The target was a magnesium transporter MgtE N-terminal domain-containing protein from Gammaproteobacteria.

Target sequence: ELTRLVNSLPAADVADTLESLPPDERHVLWALVSEEKRGQTLVEASETVWDSLISGMSDKELLDALRTLDIDDQIYLGQYLPRNLMGRLLTYMAPADRDRVREVIRYGKHTVGAMMDFEIITIRPEV

Starting minibinder sequence: PSVPELAPERLAEVARSRRAARGLGRSGRDRVRRRRRPTLAPFGRELSRVLRARFGDSEEVILLTIYILLAILAA

Predicted starting complex, target first:
């Protein structure tokens, strides 16, 4: 059955399939993705794909999908959510994780912190 | 004159460490993910177009397109 096939594949492959579909067809595939797989699929997808999917999801569906992810992925996707949803996401976290998220949010709003996360610095001379 | 360079595996280790730290503040696409394979997008769009032309615009045709794409990825 198609639902079983969808959920048996790696999230990256599901995300690639979502990318390959016309935008108006993506919701059909998305409805087949299990609740526990949706978060990872969003992480693997391009911003274009998950922006379109998020616009069709309820707040509960978004929070349920994100809470299944490790903390780094939750922080990554949480930046694109309305502030009230980010606050609700924090309520699902252990206290130590919440402290890390608050530091990352403050860090991302300051230029120094954003620069440290901006790109990989290579020390390899090319000449 | 030749200068000793960092071993490729050590460079990968440094890059991996920076990608992990980087994911917190940016779009999460790193170069490893971008190089996994050629995009499926042109094939999927063409497949959707062909199936719609032959079988009509219905949800069942969309499901067929999805099935074929997933079966290819499962192979």
């Amino acid at each position: 059955e198609l639902t079983r096939l969808v959920n048996s594949l790696p999230a990256a492959d599901v995300a690639d399939t979502l990318e390959s579909l016309p935008p108006d067809e993506r919701h059909v595939l998305w409805a087949l993705v299990s609740e526990e797989k949706r978060g990872q699929t969003l992480v693997e997808a391009s911003e274009t794909v998950w922006d379109s999917l998020i616009s069709g999801m309820s707040d509960k569906e978004l929070l349920d999908a994100l809470r299944t992810l490790d903390i780094d992925d939750q922080i990554y996707l949480g930046q694109y959510l309305p502030r009230n949803l980010m606050g609700r996401l924090l309520t699902y976290m252990a206290p130590a994780d919440r402290d890390r998220v608050r530091e990352v949010i403050r860090y991302g709003k300051h230029t120094v912190g954003a620069m440290m996360d901006f790109e990989i610095i290579t020390i390899r001379p090319e000449v | 004159p030749s200068v000793p360079e960092l071993a490729p595996e050590r460079l990968a280790e440094v890059a991996r460490s920076r990608r992990a730290a980087r994911g917190l503040g940016r779009s999460g696409r790193d170069r490893v993910r971008r190089r996994r394979r050629p995009t499926l997008a042109p094939f999927g769009r063409e497949l959707s177009r062909v199936l719609r032309a032959r079988f009509g615009d219905s949800e069942e045709v969309i499901l067929l397109t999805i099935y074929i794409l997933l079966a290819i990825l499962a192979a």

All structures and changes in binding described here were predicted by computation, and none was confirmed by measurement.

## Design 1

Once binder arginines 26, 29 and 36 were each changed to lysine, predicted affinity was about the same. None had held a steady target contact, and afterwards only Lys29 grazed the target, at Gln40 and Asp73. The pose shifted, and binder Arg37 lost its salt bridge to target Asp16. The starting sequence remained the parent, the best design so far and the basis for the next mutations.

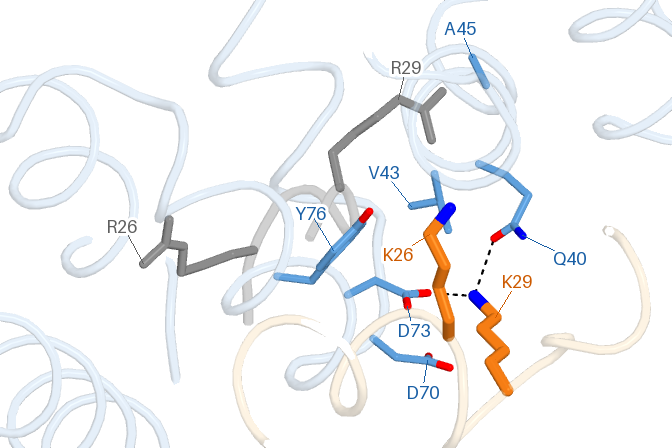
Arginines 26 and 29 to lysine near target Gln40 and Asp73, with the old binder laid onto the new pose, old side chains in gray, new ones in orange and target residues in blue. Dashes in these pictures mark polar contacts in a single prediction; the description keeps to bonds found in a majority of the models.

## Design 2

For serine 48 to asparagine with isoleucine 66 to valine, the predicted direction of binding was downward. In the parent, Ser48 lay against target Pro22 and hydrogen-bonded to Glu25, while Ile66 contacted target Leu2, Leu21, Val28 and Leu29. The variant could not be placed reliably. The longer asparagine may have disturbed the hydrogen bond, but the two mutations could not be separated, and neither was kept.

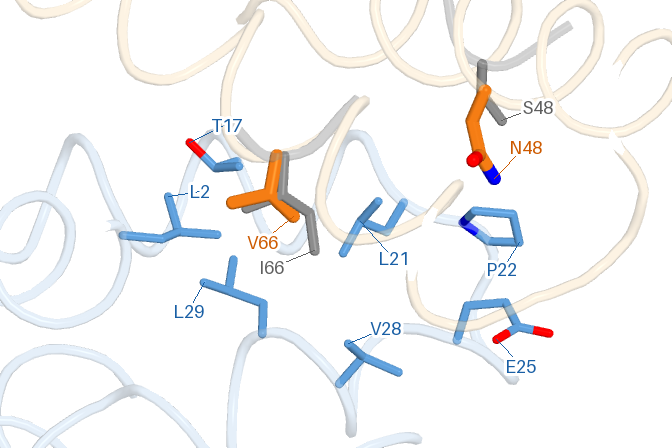
Serine 48 to asparagine and isoleucine 66 to valine, with target Leu21, Pro22, Glu25 and Val28.

## Design 3

Carrying arginine 36 to leucine and alanine 74 to valine, the binder was predicted to bind more readily. Position 36 made no steady contact in either form, whereas Val74 packed against target Leu9, which alanine had only brushed. In a shifted pose, binder Arg18 formed salt bridges with target Asp13 and Asp16, although Arg37 lost its packing on Asp16. Both the added hydrophobic contact and the new charge pairs may have helped. This design became the parent.

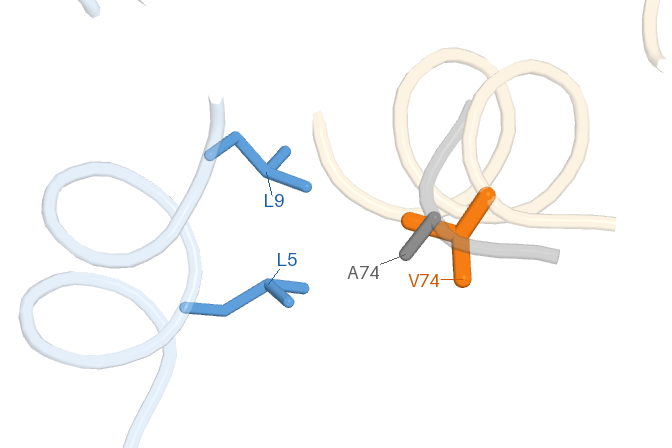
Alanine 74 to valine, beside target Leu5 and Leu9.

## Design 4

The variant with arginine 26 to isoleucine and leucine 40 to asparagine bound worse in the prediction. Arg26 had formed a salt bridge with target Asp73 in the new parent, whereas isoleucine found no steady partner. Asn40 gained a backbone hydrogen bond to target Ser20, and binder Thr39 met target Glu19, but the pose moved and binder Arg18 lost its salt bridges. The lost charge pairs probably outweighed the gains, and the parent was retained.

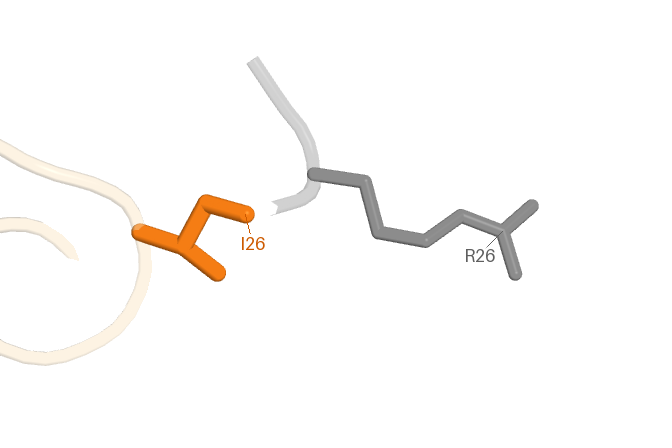
Arginine 26 to isoleucine, with the old binder laid onto the new pose and no target residue close enough to draw.

## Design 5

With arginine 45 to lysine and arginine 52 to tyrosine in the sequence, expected affinity was far lower. No dependable pose emerged. Arg45 had made a backbone-to-backbone hydrogen bond with target Ser20, and Arg52 had formed salt bridges with target Asp24 and Glu25. A neutral tyrosine cannot balance those acids, a plausible cause of the decline, although the lysine may have contributed. Both mutations were discarded.

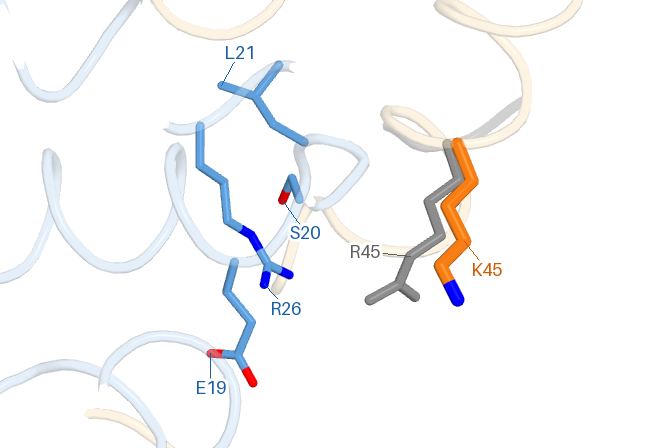
Arginine 45 to lysine, near target Ser20 and Arg26.

## Design 6

Arginine 45 to tyrosine, leucine 63 to tryptophan and valine 74 to phenylalanine together sent predicted binding sharply downward. Tyr45 kept the backbone bond, packed along target Ser20 to Pro22 and hydrogen-bonded to target Arg26, formerly a nearby like charge. Trp63 added target Leu32 to its contacts, and Phe74 added target Leu5. However, the pose shifted, and binder Arg18 left target Asp13 and Asp16 for Asp72. The bulky rings may have gained local contact at the expense of the overall fit, and none was kept.

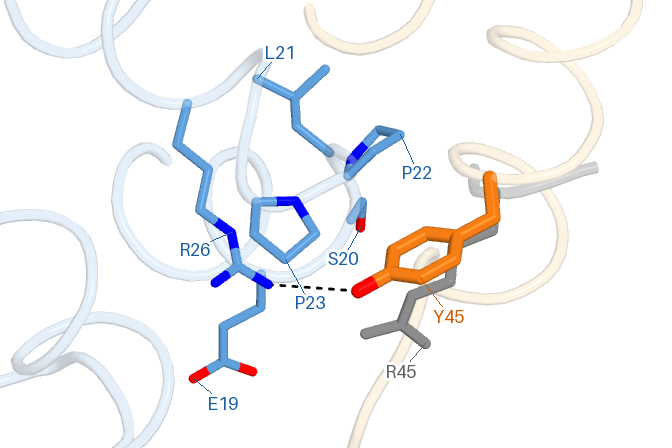
Arginine 45 to tyrosine, with target Ser20, Leu21, Pro22 and Arg26.

## Design 7

After leucine 36 to arginine and leucine 73 to methionine, the modelled binder engaged the target less readily. Position 36 still had no steady contact. The flexible Met73 reached target Asp16 and Thr17 as well as Asp13, its predecessor's partner, but did so in a different pose. These contacts did not explain the decline, and the parent stood.

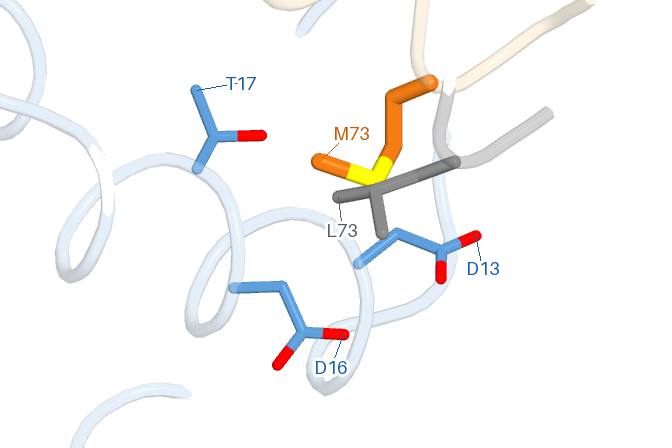
Leucine 73 to methionine, beside target Asp13, Asp16 and Thr17.

## Design 8

The variant combining arginine 26 to threonine, isoleucine 62 to valine and tyrosine 67 to leucine was predicted to bind far worse. Its position on the target was uncertain. In the parent, Arg26 paired with target Asp73, Ile62 rested on target Glu25 and Val28, and Tyr67 covered target Leu2 and Leu5. Loss of the salt bridge may have mattered, but no single mutation could be blamed, and all were dropped.

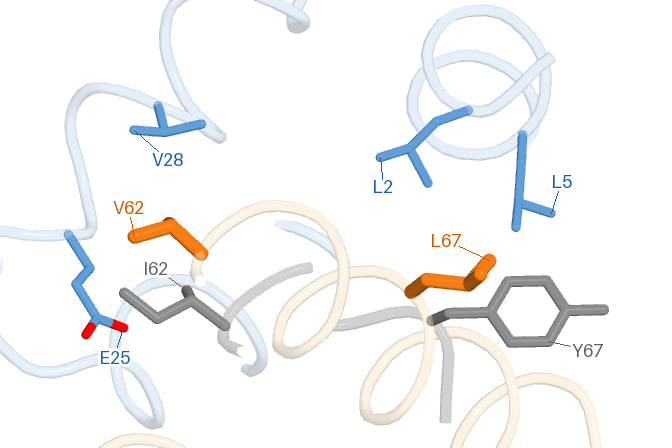
Isoleucine 62 to valine and tyrosine 67 to leucine, with target Leu2, Leu5, Glu25 and Val28.

## Design 9

Once glycine 44 to methionine, leucine 69 to phenylalanine and leucine 73 to alanine were introduced, computed affinity was much lower. No reliable complex was obtained. Gly44 had skimmed target Ser20, while Leu69 and Leu73 had packed against target Thr17 and Asp13, respectively. Enlarging one leucine and truncating its neighbor a helical turn away may have spoiled the fit of the binder's third helix. The parent was unchanged.

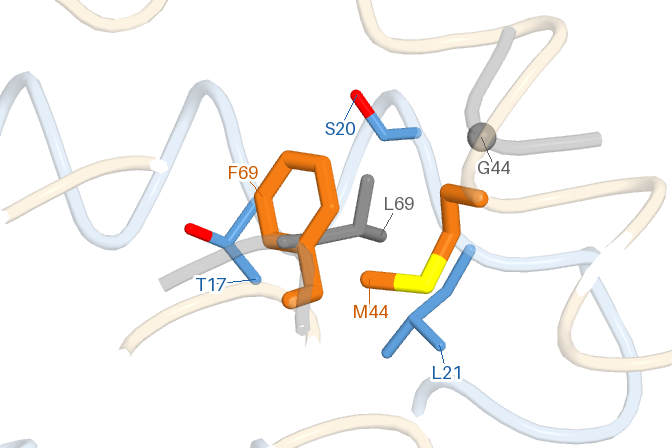
Glycine 44 to methionine and leucine 69 to phenylalanine, near target Thr17, Ser20 and Leu21.

## Design 10

For arginine 33 to methionine, serine 48 to lysine and glutamate 59 to valine, the predicted trend was steeply downward. The variant lacked a trustworthy pose and was set aside. Arg33 had formed salt bridges with target Asp16 and Glu44 and hydrogen-bonded to the Glu44 backbone, roles that methionine could not fill. Lysine was also much longer than the serine that had bonded to target Glu25. Glu59 had only grazed target Val28, so the other two mutations seemed likelier causes.

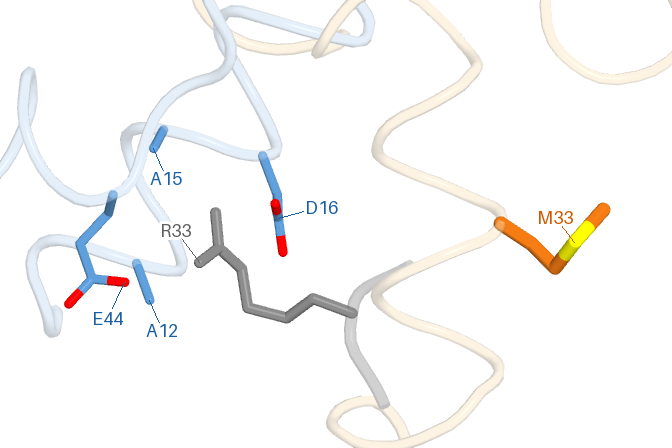
Arginine 33 to methionine near target Asp16 and Glu44, with the variant laid onto the earlier design's pose.

## Design 11

Bearing arginine 37 to leucine and arginine 45 to lysine, the binder was expected to bind much less readily. It could not be positioned with confidence and was not pursued. Arg37 had lain against target Glu19, where leucine would offer no complementary charge. Lys45 had also appeared in design 5, but again had a companion mutation, so its own effect remained unresolved.

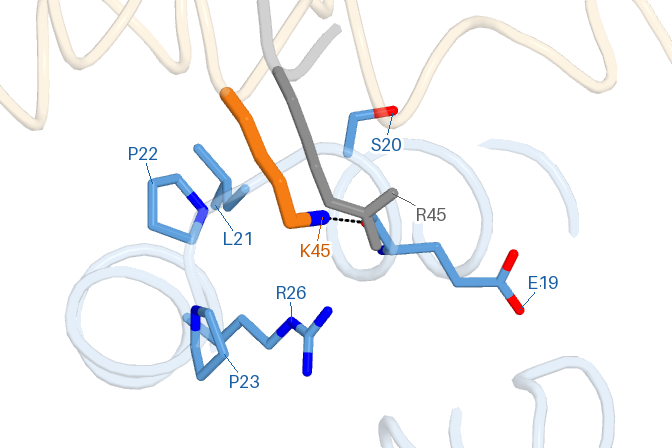
Arginine 45 to lysine, with target Glu19, Ser20, Pro22 and Arg26.

## Design 12

The variant with aspartate 30 to serine and arginine 45 to valine was predicted to bind worse. The mutations removed like charges from beside target Glu44 and Arg26, respectively, and Val45 preserved the backbone bond to target Ser20. Yet the pose shifted, and although binder Arg34 paired with target Glu19, binder Arg18 lost target Asp13 and Asp16. Relief of repulsion apparently did not compensate, and the parent was kept.

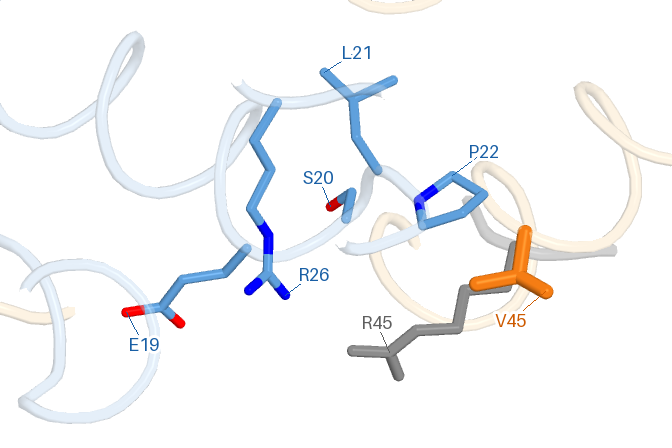
Arginine 45 to valine, near target Ser20 and Arg26.

## Design 13

With tyrosine 67 to lysine, leucine 73 to phenylalanine and valine 74 to alanine in place, predicted affinity was higher. Phe73 lay across target Asp16, Thr17 and Ser20, where leucine had contacted Asp13, and binder Arg37 gained a salt bridge to target Glu19. Lys67 retained target Leu2 but lost Leu5, and Ala74 only brushed target Leu9 and Asp13. The ring's broad contact may have offset this lighter packing, although its contribution was not isolated. All three mutations passed into the new parent.

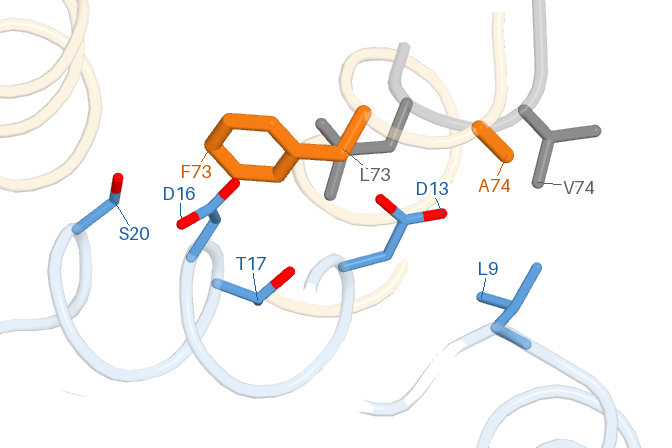
Leucine 73 to phenylalanine and valine 74 to alanine, with target Leu9, Asp16, Thr17 and Ser20.

## Design 14

Valine 3 to isoleucine, glycine 44 to leucine and isoleucine 62 to proline moved predicted binding upward. Position 3, in a loop, remained without steady contact. Leu44 packed against target Ser20, which glycine had scarcely reached, and Pro62 kept the contacts with target Glu25 and Val28, probably tolerated because proline fits near the start of a helix. Binder Arg26 gained contacts with target Tyr76 and the Val43 backbone, while binder Arg33 lost its salt bridge to target Glu44 and met Glu19. This design became the parent.

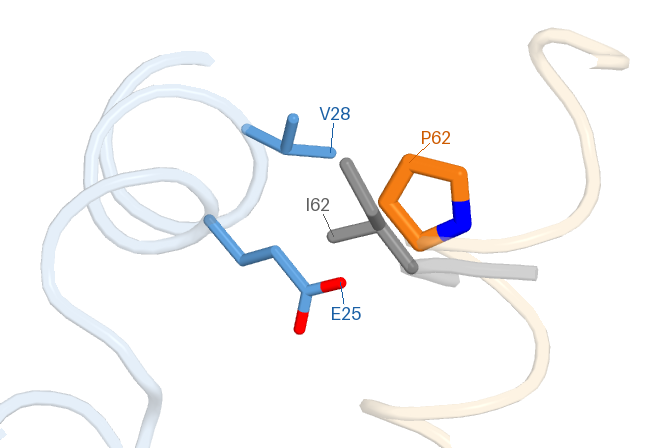
Isoleucine 62 to proline, beside target Glu25 and Val28.

## Design 15

Given arginine 18 to phenylalanine, arginine 26 to leucine and aspartate 30 to glutamine, the binder was predicted to bind far less readily. Phe18 touched target Asp16 but could not replace the salt bridges to Asp13 and Asp16. Leu26 gave up the salt bridge to target Asp73 and the bond to the Val43 backbone, and merely grazed Tyr76. Position 30 made only glancing contacts in either form. Removing positive charge from this acidic surface was the likely cost, and the mutations were rejected.

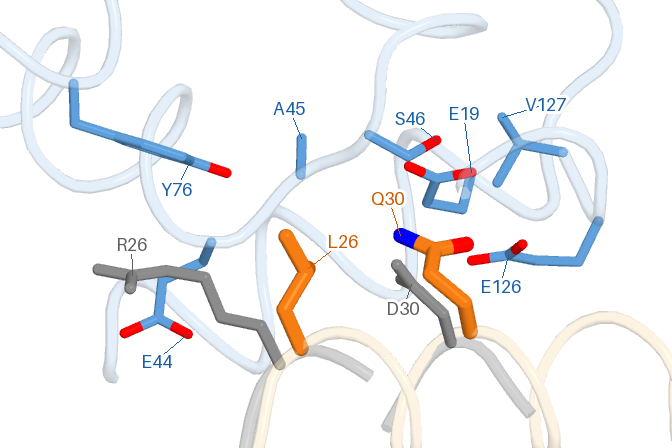
Arginine 26 to leucine and aspartate 30 to glutamine, near target Glu44, Ala45, Ser46 and Tyr76.

## Design 16

The variant with arginine 22 to alanine, isoleucine 66 to leucine and leucine 70 to tyrosine bound far worse in the model. No convincing pose was found. Arg22 had only skimmed target Asp13, whereas Ile66 had sat among target Leu2, Leu21, Val28 and Leu29, and Leu70 against target Thr17. Altered branching at 66 or a large polar ring at 70 may have disrupted this packing. The parent was retained.

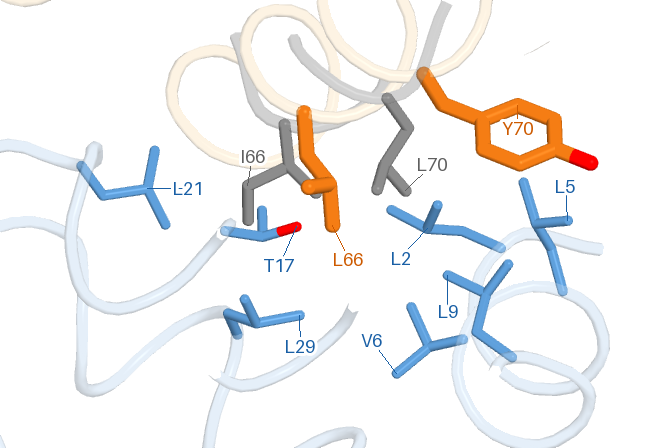
Isoleucine 66 to leucine and leucine 70 to tyrosine near target Thr17, Leu21 and Leu29, with the variant laid onto the earlier design's pose.

## Design 17

Once leucine 63 to valine and isoleucine 66 to glutamate were present, expected affinity was far lower. The binding mode was unresolved, and neither mutation was kept. Glutamate would bring a charge into the hydrophobic patch that Ile66 had occupied, probably at a substantial desolvation cost. Shortening Leu63 may also have loosened its contact with target Val28.

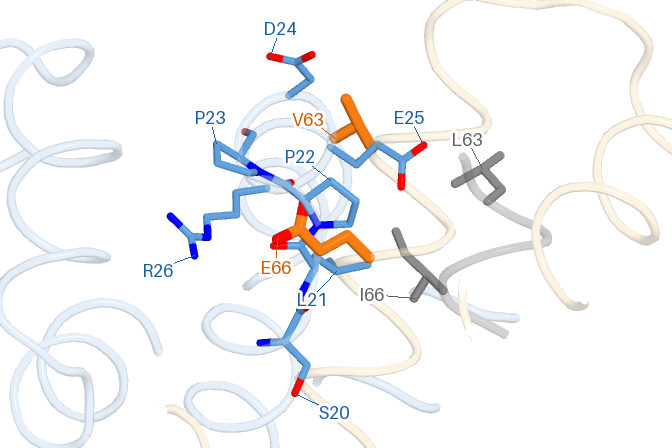
Leucine 63 to valine and isoleucine 66 to glutamate, with the variant laid onto the earlier design's pose and target Ser20 to Arg26 drawn.

## Design 18

For valine 61 to alanine with isoleucine 66 to valine, the predicted direction was upward. Position 61 had no steady contact before or after. Val66 kept target Leu21 and Leu29 while releasing Leu2 and Val28. Binder Arg52 gained a salt bridge to target Asp24 and binder Thr65 packed against target Glu25, although binder Leu69 lost target Ser20. The smaller side chains may have let the helix settle differently. Valine at 66 had accompanied a decline in design 2, suggesting that Asn48 or the surrounding sequence had mattered there. Both mutations were kept.

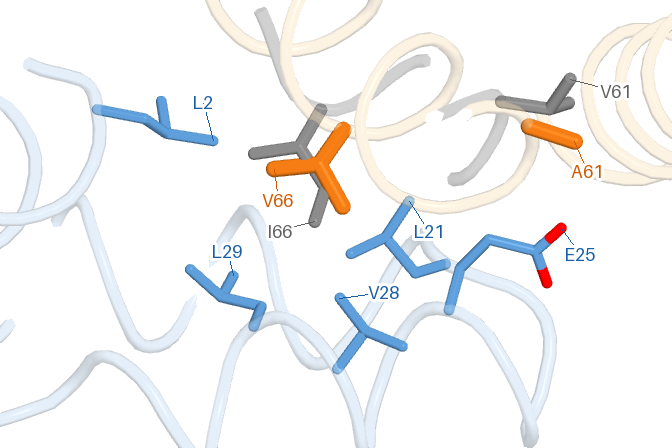
Valine 61 to alanine and isoleucine 66 to valine, with target Leu21, Glu25, Val28 and Leu29.

## What the predictions favored

Design 18 was the best overall, with a confidently modelled interface and far better predicted binding than the start. It carried Ile3, Leu36, Leu44, Ala61, Pro62, Val66, Lys67 and Phe73, with position 74 restored to alanine.

Final sequence: PSIPELAPERLAEVARSRRAARGLGRSGRDRVRRRLRPTLAPFLRELSRVLRARFGDSEEAPLLTVKILLAIFAA

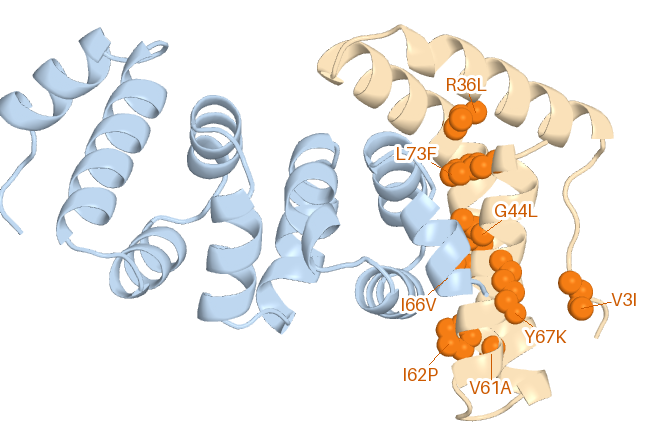
The final complex, with the target in pale blue, the binder in pale orange and side chains that differ from the start as orange spheres.

The predictions favored a closely fitted, largely hydrophobic face on the binder's third helix. Pro62 and Leu63 covered target Val28, a small branched valine at 66 met target Leu21 and Leu29, and Leu69, Leu70 and the Phe73 ring gathered around target Thr17. From the second helix, Leu44 covered target Ser20 and Pro22, and the small, polar Ser48 hydrogen-bonded to target Glu25.

Around this packing, the models favored arginines facing the target's acids: binder Arg18, Arg22 and Arg33 at Asp13 or Asp16, binder Arg29 at Glu44, and binder Arg52 at Asp24 and Glu25. Binder Arg26 ended against target Tyr76.

Because mutations always came in groups, the cautions applied to combinations. Predicted binding fell in designs that removed the charge at binder positions 18, 26, 33 or 52, replaced Arg45, enlarged Ser48, put a charge at 66, or placed aromatic rings at 63, 69, 70 or 74. Added local contact was generally not favored when the pose shifted and the salt bridges to target Asp13 and Asp16 were lost.